# Designing a minibinder against a thiol:disulfide interchange protein

The target was a thiol:disulfide interchange protein from Planctomycetota.

Target sequence: MLRFAALMIFAFLDGSSSTAPAVTSSKEQPLPYEVAYKKAQDEKKPLVVLVGADWCAACKSMKSNTIVPMSQSGQLKEVIYTQVDKDAQPELASQVMQGNTLPQIVVFCQDDKGWKRFSLTGMQTERRVKELIGKAIEILPKRR

Starting binder sequence: MSLYEQIEQLLKDMGGIIKYPDEEVRATAELKDGVFVVIVDGKVSVFKEKDDEEDENNEGFFEVKEFKVDEDNPELVEEIKEFIEKIQQ

The two are predicted to dock like this:
Amino acid sequence: MLRFAALMIFAFLDGSSSTAPAVTSSKEQPLPYEVAYKKAQDEKKPLVVLVGADWCAACKSMKSNTIVPMSQSGQLKEVIYTQVDKDAQPELASQVMQGNTLPQIVVFCQDDKGWKRFSLTGMQTERRVKELIGKAIEILPKRR
Amino acid sequence: MSLYEQIEQLLKDMGGIIKYPDEEVRATAELKDGVFVVIVDGKVSVFKEKDDEEDENNEGFFEVKEFKVDEDNPELVEEIKEFIEKIQQ
Repeated sequence: MLRFAALMIFAFLDGSSSTAPAVTSSKEQPLPYEVAYKKAQDEKKPLVVLVGADWCAACKSMKSNTIVPMSQSGQLKEVIYTQVDKDAQPELASQVMQGNTLPQIVVFCQDDKGWKRFSLTGMQTERRVKELIGKAIEILPKRR
Repeated sequence: MSLYEQIEQLLKDMGGIIKYPDEEVRATAELKDGVFVVIVDGKVSVFKEKDDEEDENNEGFFEVKEFKVDEDNPELVEEIKEFIEKIQQ
């Protein structure tokens, strides 16, 4: 059973902090909604929320064919992007969505009078999402 | 050619602009008359654009048909072609 006798344990034994964890950098994942919401508030940027589900082909297409290319081309630099999975967070999704159609892309931003909401239902192209974001940016205070 | 490659060729022949985004989404095709096709593992989904001048929030691409990608179905490519031609009329 225990054939691995550590017989080669000699002068190099060090039992102290030998279990130091490997600190690895972040993953390429969208911020969780709660973190994104606070960041959008603090930075006074629009909060862009994609509501989807893993079984939804249109949702996958929006992530891969619309959101990712927009991110790579710098079109999302002026917003805080997050995703909400309708199955994993059903109550949050219902608070963000209007209606039940997936996907939905929802943009929240604050002007001088409070929160404003802009949205599109169904699968969207880069053009339509860019236009939606542009509307939200136009209502931000001009200082940023 | 694989069945997926045959479907992709069909969509190109129909004038589609094909993209290959990643492994989760094998291909997408933007076609004439507001038709958009998404190919994932095992499934081809066909979308049609809705333009609602009264409610801009209901504009976008909405799924109108799914096809199971089944290598035992020799008629699949033709079924997809016929459906797309039908909704472009």

All structures and binding effects described here were computed, and none was measured.

## 1. F47→W and F61→M

The mutant with F47→W and F61→M had diminished predicted binding relative to the start. On neighbouring binder strands, F47 had rested against target A58 and M123, while F61 had met M123 through both packing and a backbone hydrogen bond. The new design could not be placed reliably, perhaps because the larger tryptophan crowded this patch.

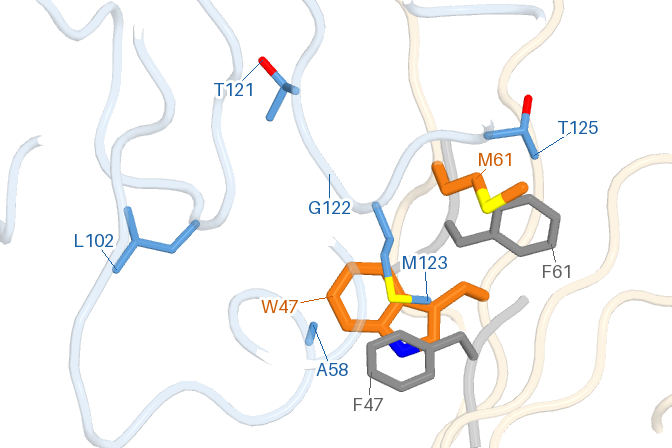
F47→W and F61→M near target A58 and M123, with old side chains in gray, new ones in orange and target residues in blue. Only one of the repeated predictions is pictured each time, with dashes for its possible hydrogen bonds; the description keeps to bonds found in a majority of the models.

## 2. K19→R, D22→S and F62→L

With K19→R, D22→S and F62→L, modelled binding deteriorated, and the binder's position became uncertain. Binder K19 had made no lasting contact, but loop residue D22 had hydrogen-bonded to target S64, and F62, in strand 5, had covered target T101, T121 and G122. Shrinking either contacting side chain could have been costly.

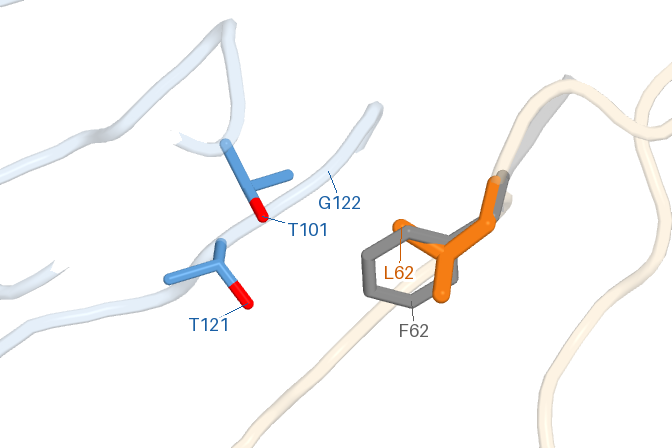
F62→L beside target T101, T121 and G122.

## 3. V25→Y and F36→S

The sequence containing V25→Y and F36→S was predicted to bind far more loosely, and gave no dependable complex. Binder V25, in a loop, had leaned on target K60, and F36, in strand 3, on target M123. Serine probably removed nonpolar cover from the methionine, while tyrosine may have fitted poorly beside the lysine.

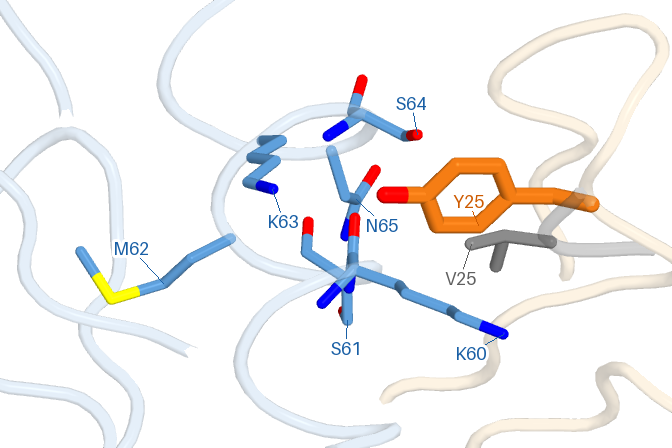
V25→Y, laid onto the earlier design's pose, near target K60, S61 and S64.

## 4. K43→E, S45→E and F62→V

Replacements K43→E, S45→E and F62→V diminished predicted binding. In binder strand 4, position 43 lost its faint contact with target W55 and A57, while E45 settled against A57. V62 kept none of phenylalanine's contacts, suggesting that valine was too short. Binder N58 gained contacts with target L120, T121 and Q124, but hydrogen bonds to target S64 and R128 disappeared.

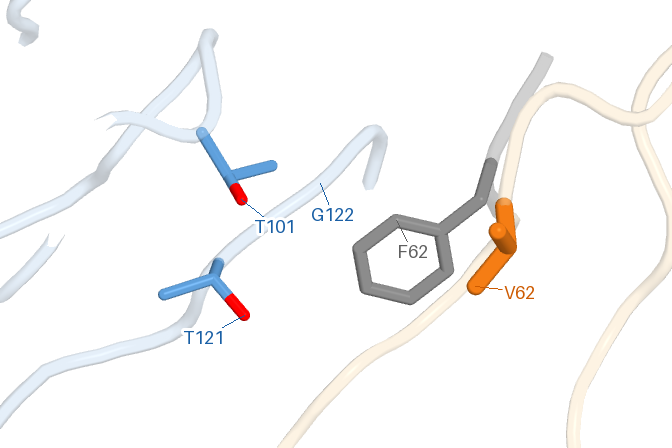
F62→V with target T101, T121 and G122.

## 5. N57→Y, E63→L and K68→Y

The takeaway for N57→Y, E63→L and K68→Y was that computed binding deteriorated. Of these binder positions, only loop residue N57 had held a steady contact, a backbone hydrogen bond with target T121. Tyrosine may have disturbed the loop, but no reliable complex emerged to show it.

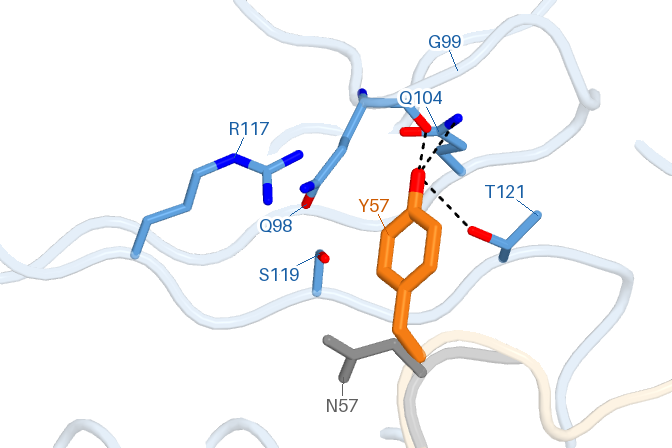
N57→Y near target R117, S119 and T121.

## 6. E59→V and K68→P

The sequence containing E59→V and K68→P was predicted to bind more tightly and became the current lead, carrying both strand 5 replacements forward. Binder V59 gave up glutamate's salt bridge with target R128, yet still packed against that arginine and kept the backbone hydrogen bond to target Q124. The charge therefore seemed dispensable.

Position 68 had no steady contact before or after. Binder N57 gained a hydrogen bond to target T121, while binder E56 lost one to target R128. These contacts did not clearly explain the gain.

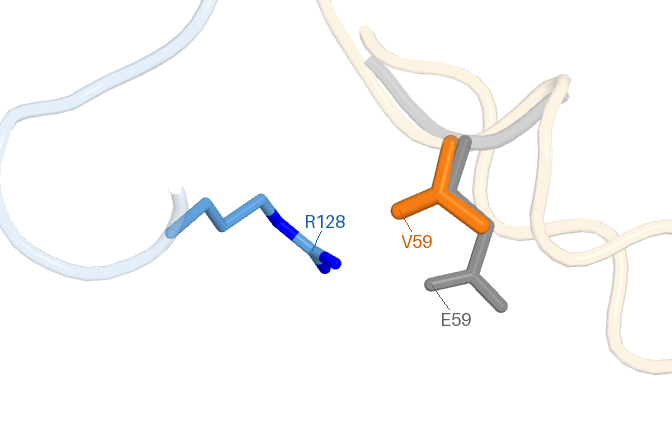
E59→V beside target R128.

## 7. G60→P and F61→W

The mutant with G60→P and F61→W had greatly diminished predicted binding against the current lead, and no clear docking position. Binder G60 had grazed target T121, M123 and Q124, between two residues whose backbones bonded to the target. Proline restricts the backbone and lacks an amide hydrogen, so it may have distorted strand 5. Tryptophan may also have crowded target M123.

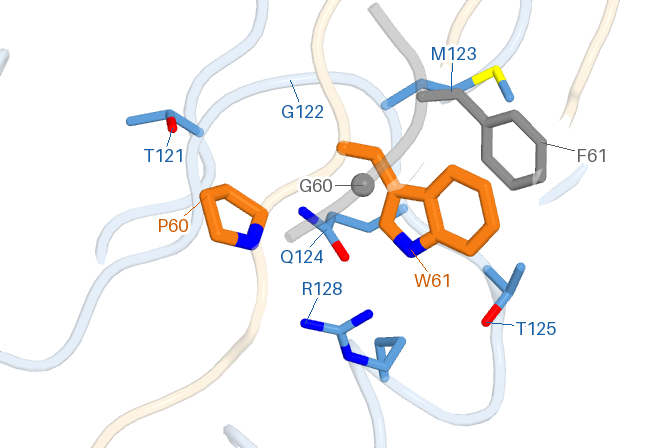
G60→P and F61→W along target T121, M123 and Q124.

## 8. F47→W and F62→L

With F47→W and F62→L, modelled binding deteriorated sharply, and the complex was uncertain. Both replacements had appeared in earlier losing designs. Together they plausibly disturbed two packing sites at once, one at target A58 and M123 and the other at target T101, T121 and G122.

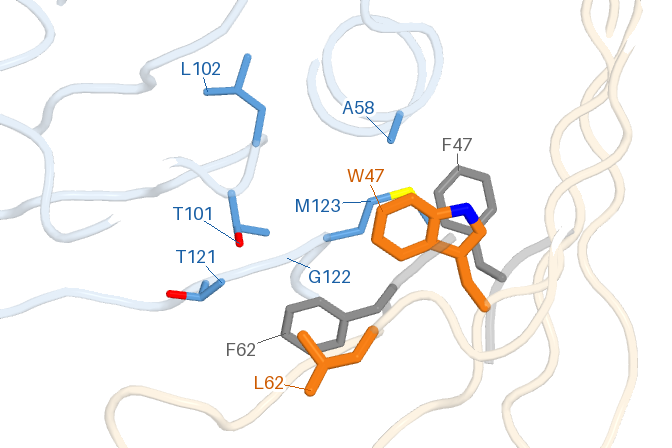
F47→W and F62→L among target A58, T101, T121 and M123.

## 9. K19→Y and N58→S

The sequence containing K19→Y and N58→S was expected to bind more loosely. Binder position 19, in strand 1, only brushed target N65 with either side chain. Loop residue N58 had hydrogen-bonded to target T121, which the shorter serine scarcely reached. That loss may have outweighed a new backbone hydrogen bond from binder V59 to target R128.

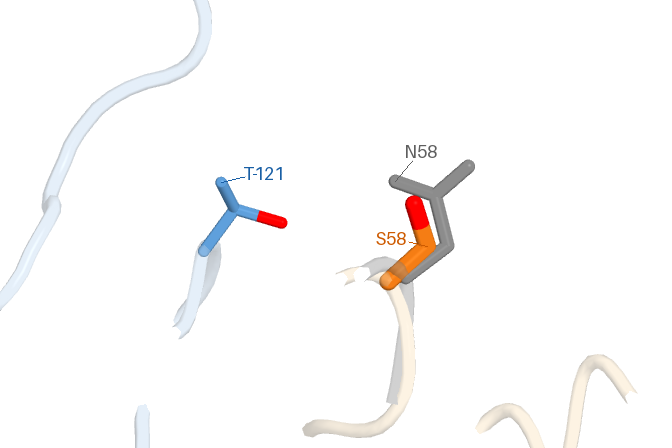
N58→S beside target T121.

## 10. E24→D and G60→E

Replacements E24→D and G60→E greatly diminished predicted binding and left no trustworthy placement. Binder loop residue E24 had only skimmed target K60. Position 60 was the likelier cause, since glutamate added bulk and charge where glycine had lain close to target T121, M123 and Q124.

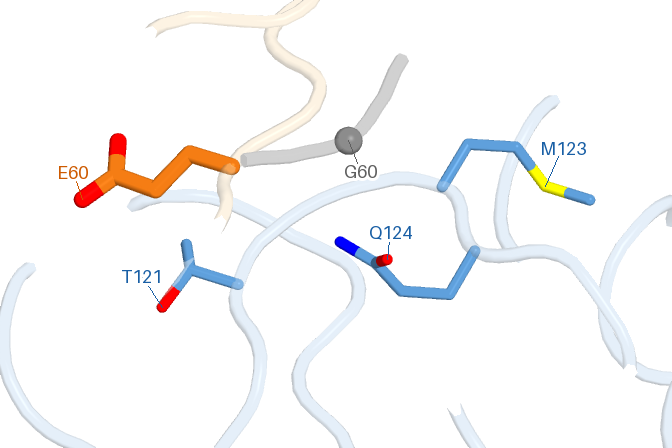
G60→E near target T121, M123 and Q124.

## 11. P21→I and F62→I

For P21→I and F62→I, computed binding deteriorated. Binder loop residue P21 had packed against target S64, whereas isoleucine made only glancing contact with S64 and N65. I62 retained target T121 but lost T101 and G122, suggesting that a branched chain could not cover the surface as a flat ring did. Hydrogen bonds to target N65 and T121 were also lost, although one to target W55 appeared.

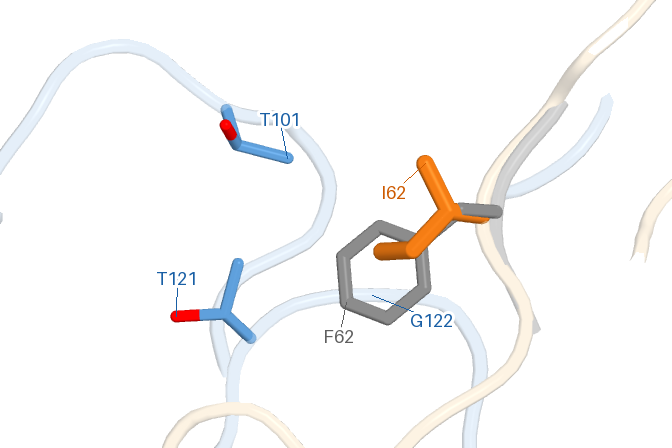
F62→I with target T101, T121 and G122.

## 12. E24→D and F61→M

The sequence containing E24→D and F61→M was predicted to bind more loosely. Binder D24 still grazed target K60, and M61 kept both the packing and the backbone bond with target M123. Binder N57 lost its backbone pairing with target T121, but the contacts at the replaced positions offered no explanation.

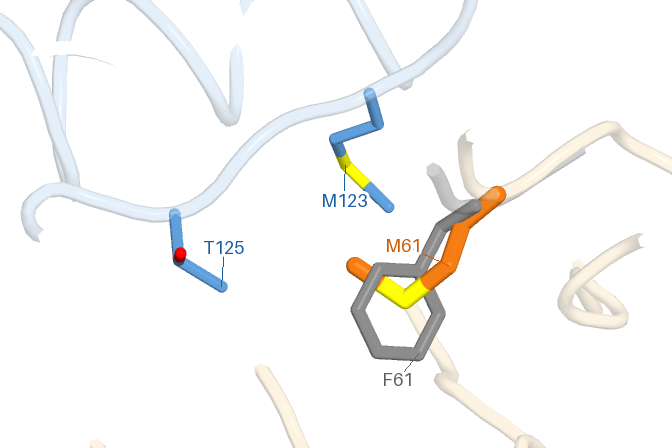
F61→M beside target M123 and T125.

## 13. E49→M and V59→I

The mutant with E49→M and V59→I had diminished modelled binding. Binder I59 kept valine's contacts and added a backbone hydrogen bond to target R128, as did binder E56. Binder N57 traded a bond to target T121 for packing on S119. In strand 4, M49 lost glutamate's light contact with target R128. Removing a negative charge near that arginine may have mattered, though the contacts were inconclusive.

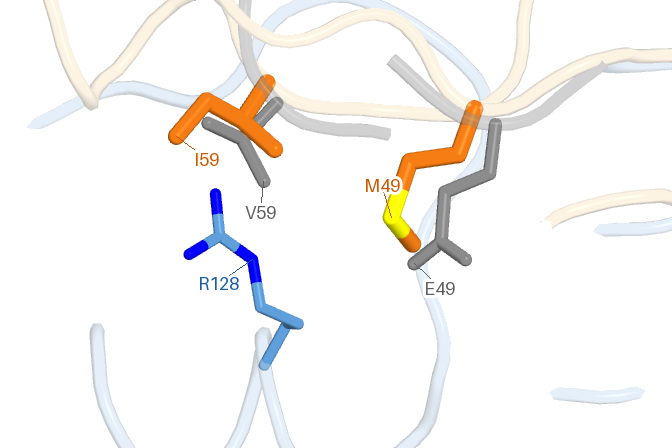
E49→M and V59→I around target R128.

## 14. V38→Q and F62→V

The takeaway for V38→Q and F62→V was that predicted binding deteriorated severely, with no convincing complex. Binder V38, in strand 3, had sat against target helix residues A57 and S61. Because design 4 had still docked with F62→V, the longer, polar glutamine probably added a penalty of its own.

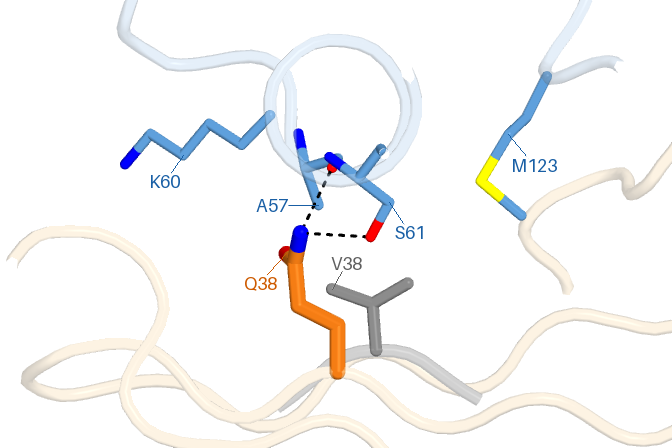
V38→Q among target A57, K60, S61 and M123.

## 15. G34→D, D55→N and F61→Y

The sequence containing G34→D, D55→N and F61→Y was predicted to bind more tightly, and all three replacements passed into the current lead. Binder loop positions 34 and 55 had no steady target contact in either form. Y61 preserved a six-membered aromatic ring, along with the packing and backbone bond at target M123.

Nearby, binder N57 lost its bonds to target T121, while binder N58 gained one and packed against target L120 and T121. This rearrangement may have helped, but no single replacement could be credited.

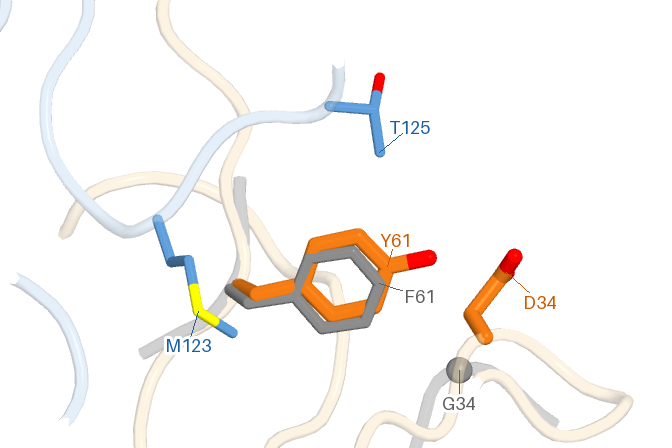
F61→Y and G34→D, with target M123 and T125.

## 16. E24→Q and F62→H

Replacements E24→Q and F62→H greatly diminished computed binding, and the binder could not be positioned reliably. Its E24 had made only slight contact with target K60, although glutamine removed a potentially helpful charge. Histidine, smaller and more polar than phenylalanine, probably suited target T101, T121 and G122 poorly despite being aromatic.

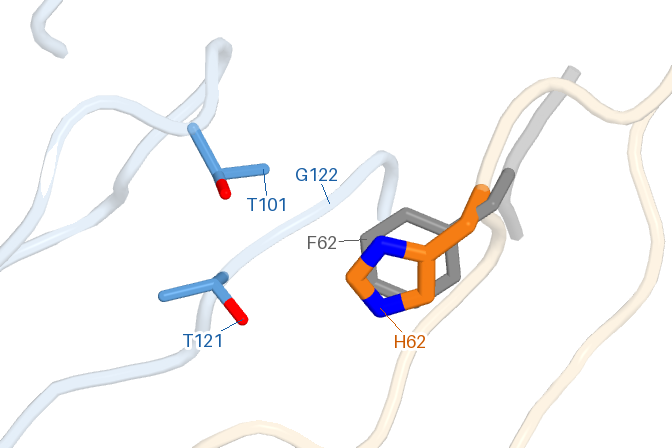
F62→H beside target T101, T121 and G122.

## 17. V25→T, E49→L and G60→K

With V25→T, E49→L and G60→K, predicted binding deteriorated steeply, leaving the interface unresolved. Each replacement had a plausible cost. Threonine added polarity where binder V25 had packed on target K60, leucine could not keep the current lead's salt bridge from E49 to target R128, and lysine introduced bulk beside target M123.

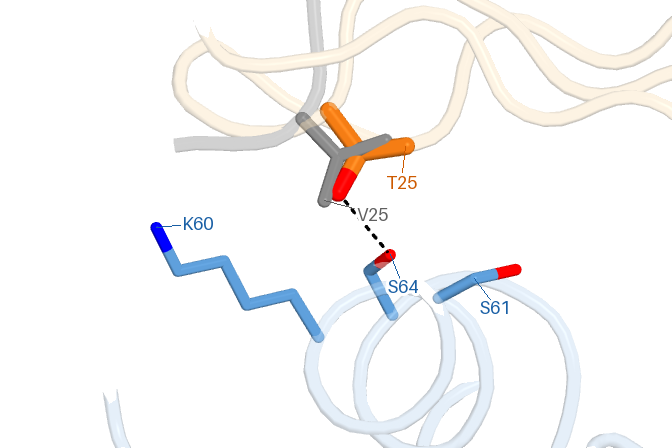
V25→T near target K60, S61 and S64.

## 18. F47→L and K81→R

The sequence containing F47→L and K81→R was predicted to bind far more tightly, and both replacements were kept. Binder L47 still packed against target A58 and M123, while position 81, in helix 2, remained without steady contact.

Binder V38 lost target M123 but joined binder V40 against target A57, and binder K43 gained a hydrogen bond to the backbone of target W55. The smaller leucine may have let the sheet settle against the target helix. That would fit the losses in designs with tryptophan here, although F47→L was never tested alone.

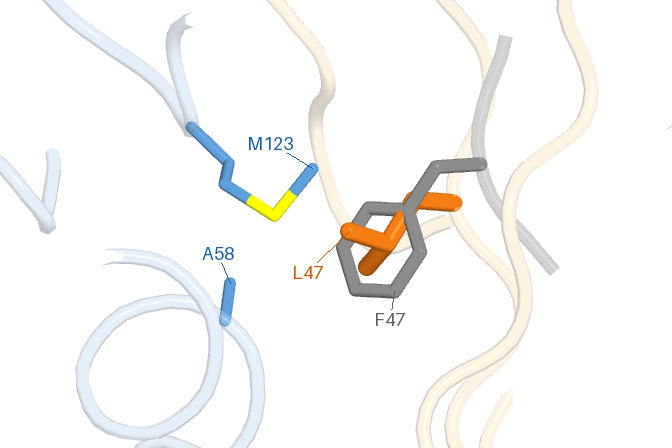
F47→L beside target A58 and M123.

## What this target wants from a binder

Design 18 was the best overall, with far better predicted binding than the start and a confidently modelled interface. It carried G34→D, F47→L, D55→N, E59→V, F61→Y, K68→P and K81→R.

Final binder sequence: MSLYEQIEQLLKDMGGIIKYPDEEVRATAELKDDVFVVIVDGKVSVLKEKDDEENENNVGYFEVKEFPVDEDNPELVEEIREFIEKIQQ

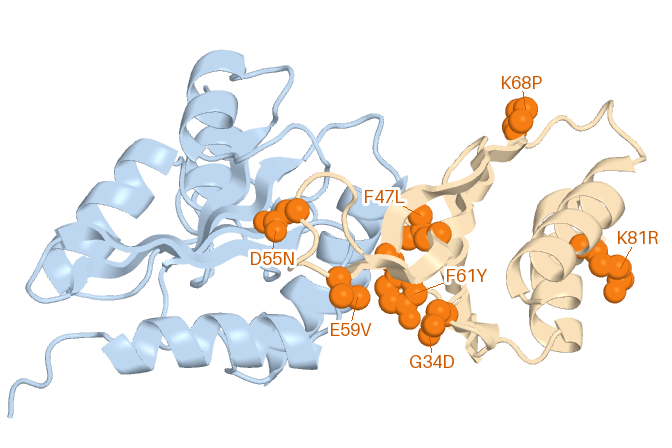
The whole final complex, with the target in pale blue, the binder in pale orange and side chains that differ from the start as orange spheres.

The predictions favored a binder whose strand 5 lay along target T121 to Q124 and made backbone hydrogen bonds there. The preferred binder residues were valine at 59 against target R128, glycine at 60, tyrosine or phenylalanine at 61 against target M123, and phenylalanine at 62 across target T101, T121 and G122.

They also favored a nonpolar sheet face, with binder F36, V38, V40 and a moderately sized L47 covering target M123 and the helix around A57. Binder P21 and V25 added packing at target S64 and K60. Polar contacts completed the site: binder D22, T28 and K43 hydrogen-bonded to target S64, N65 and W55 respectively, and binder E49 paired with target R128.

Because replacements always came in groups, preferences at single positions remained inferences. The predictions most consistently disfavored designs that replaced binder G60 or F62, enlarged position 47 to tryptophan, or put polar side chains at positions 25, 36 and 38.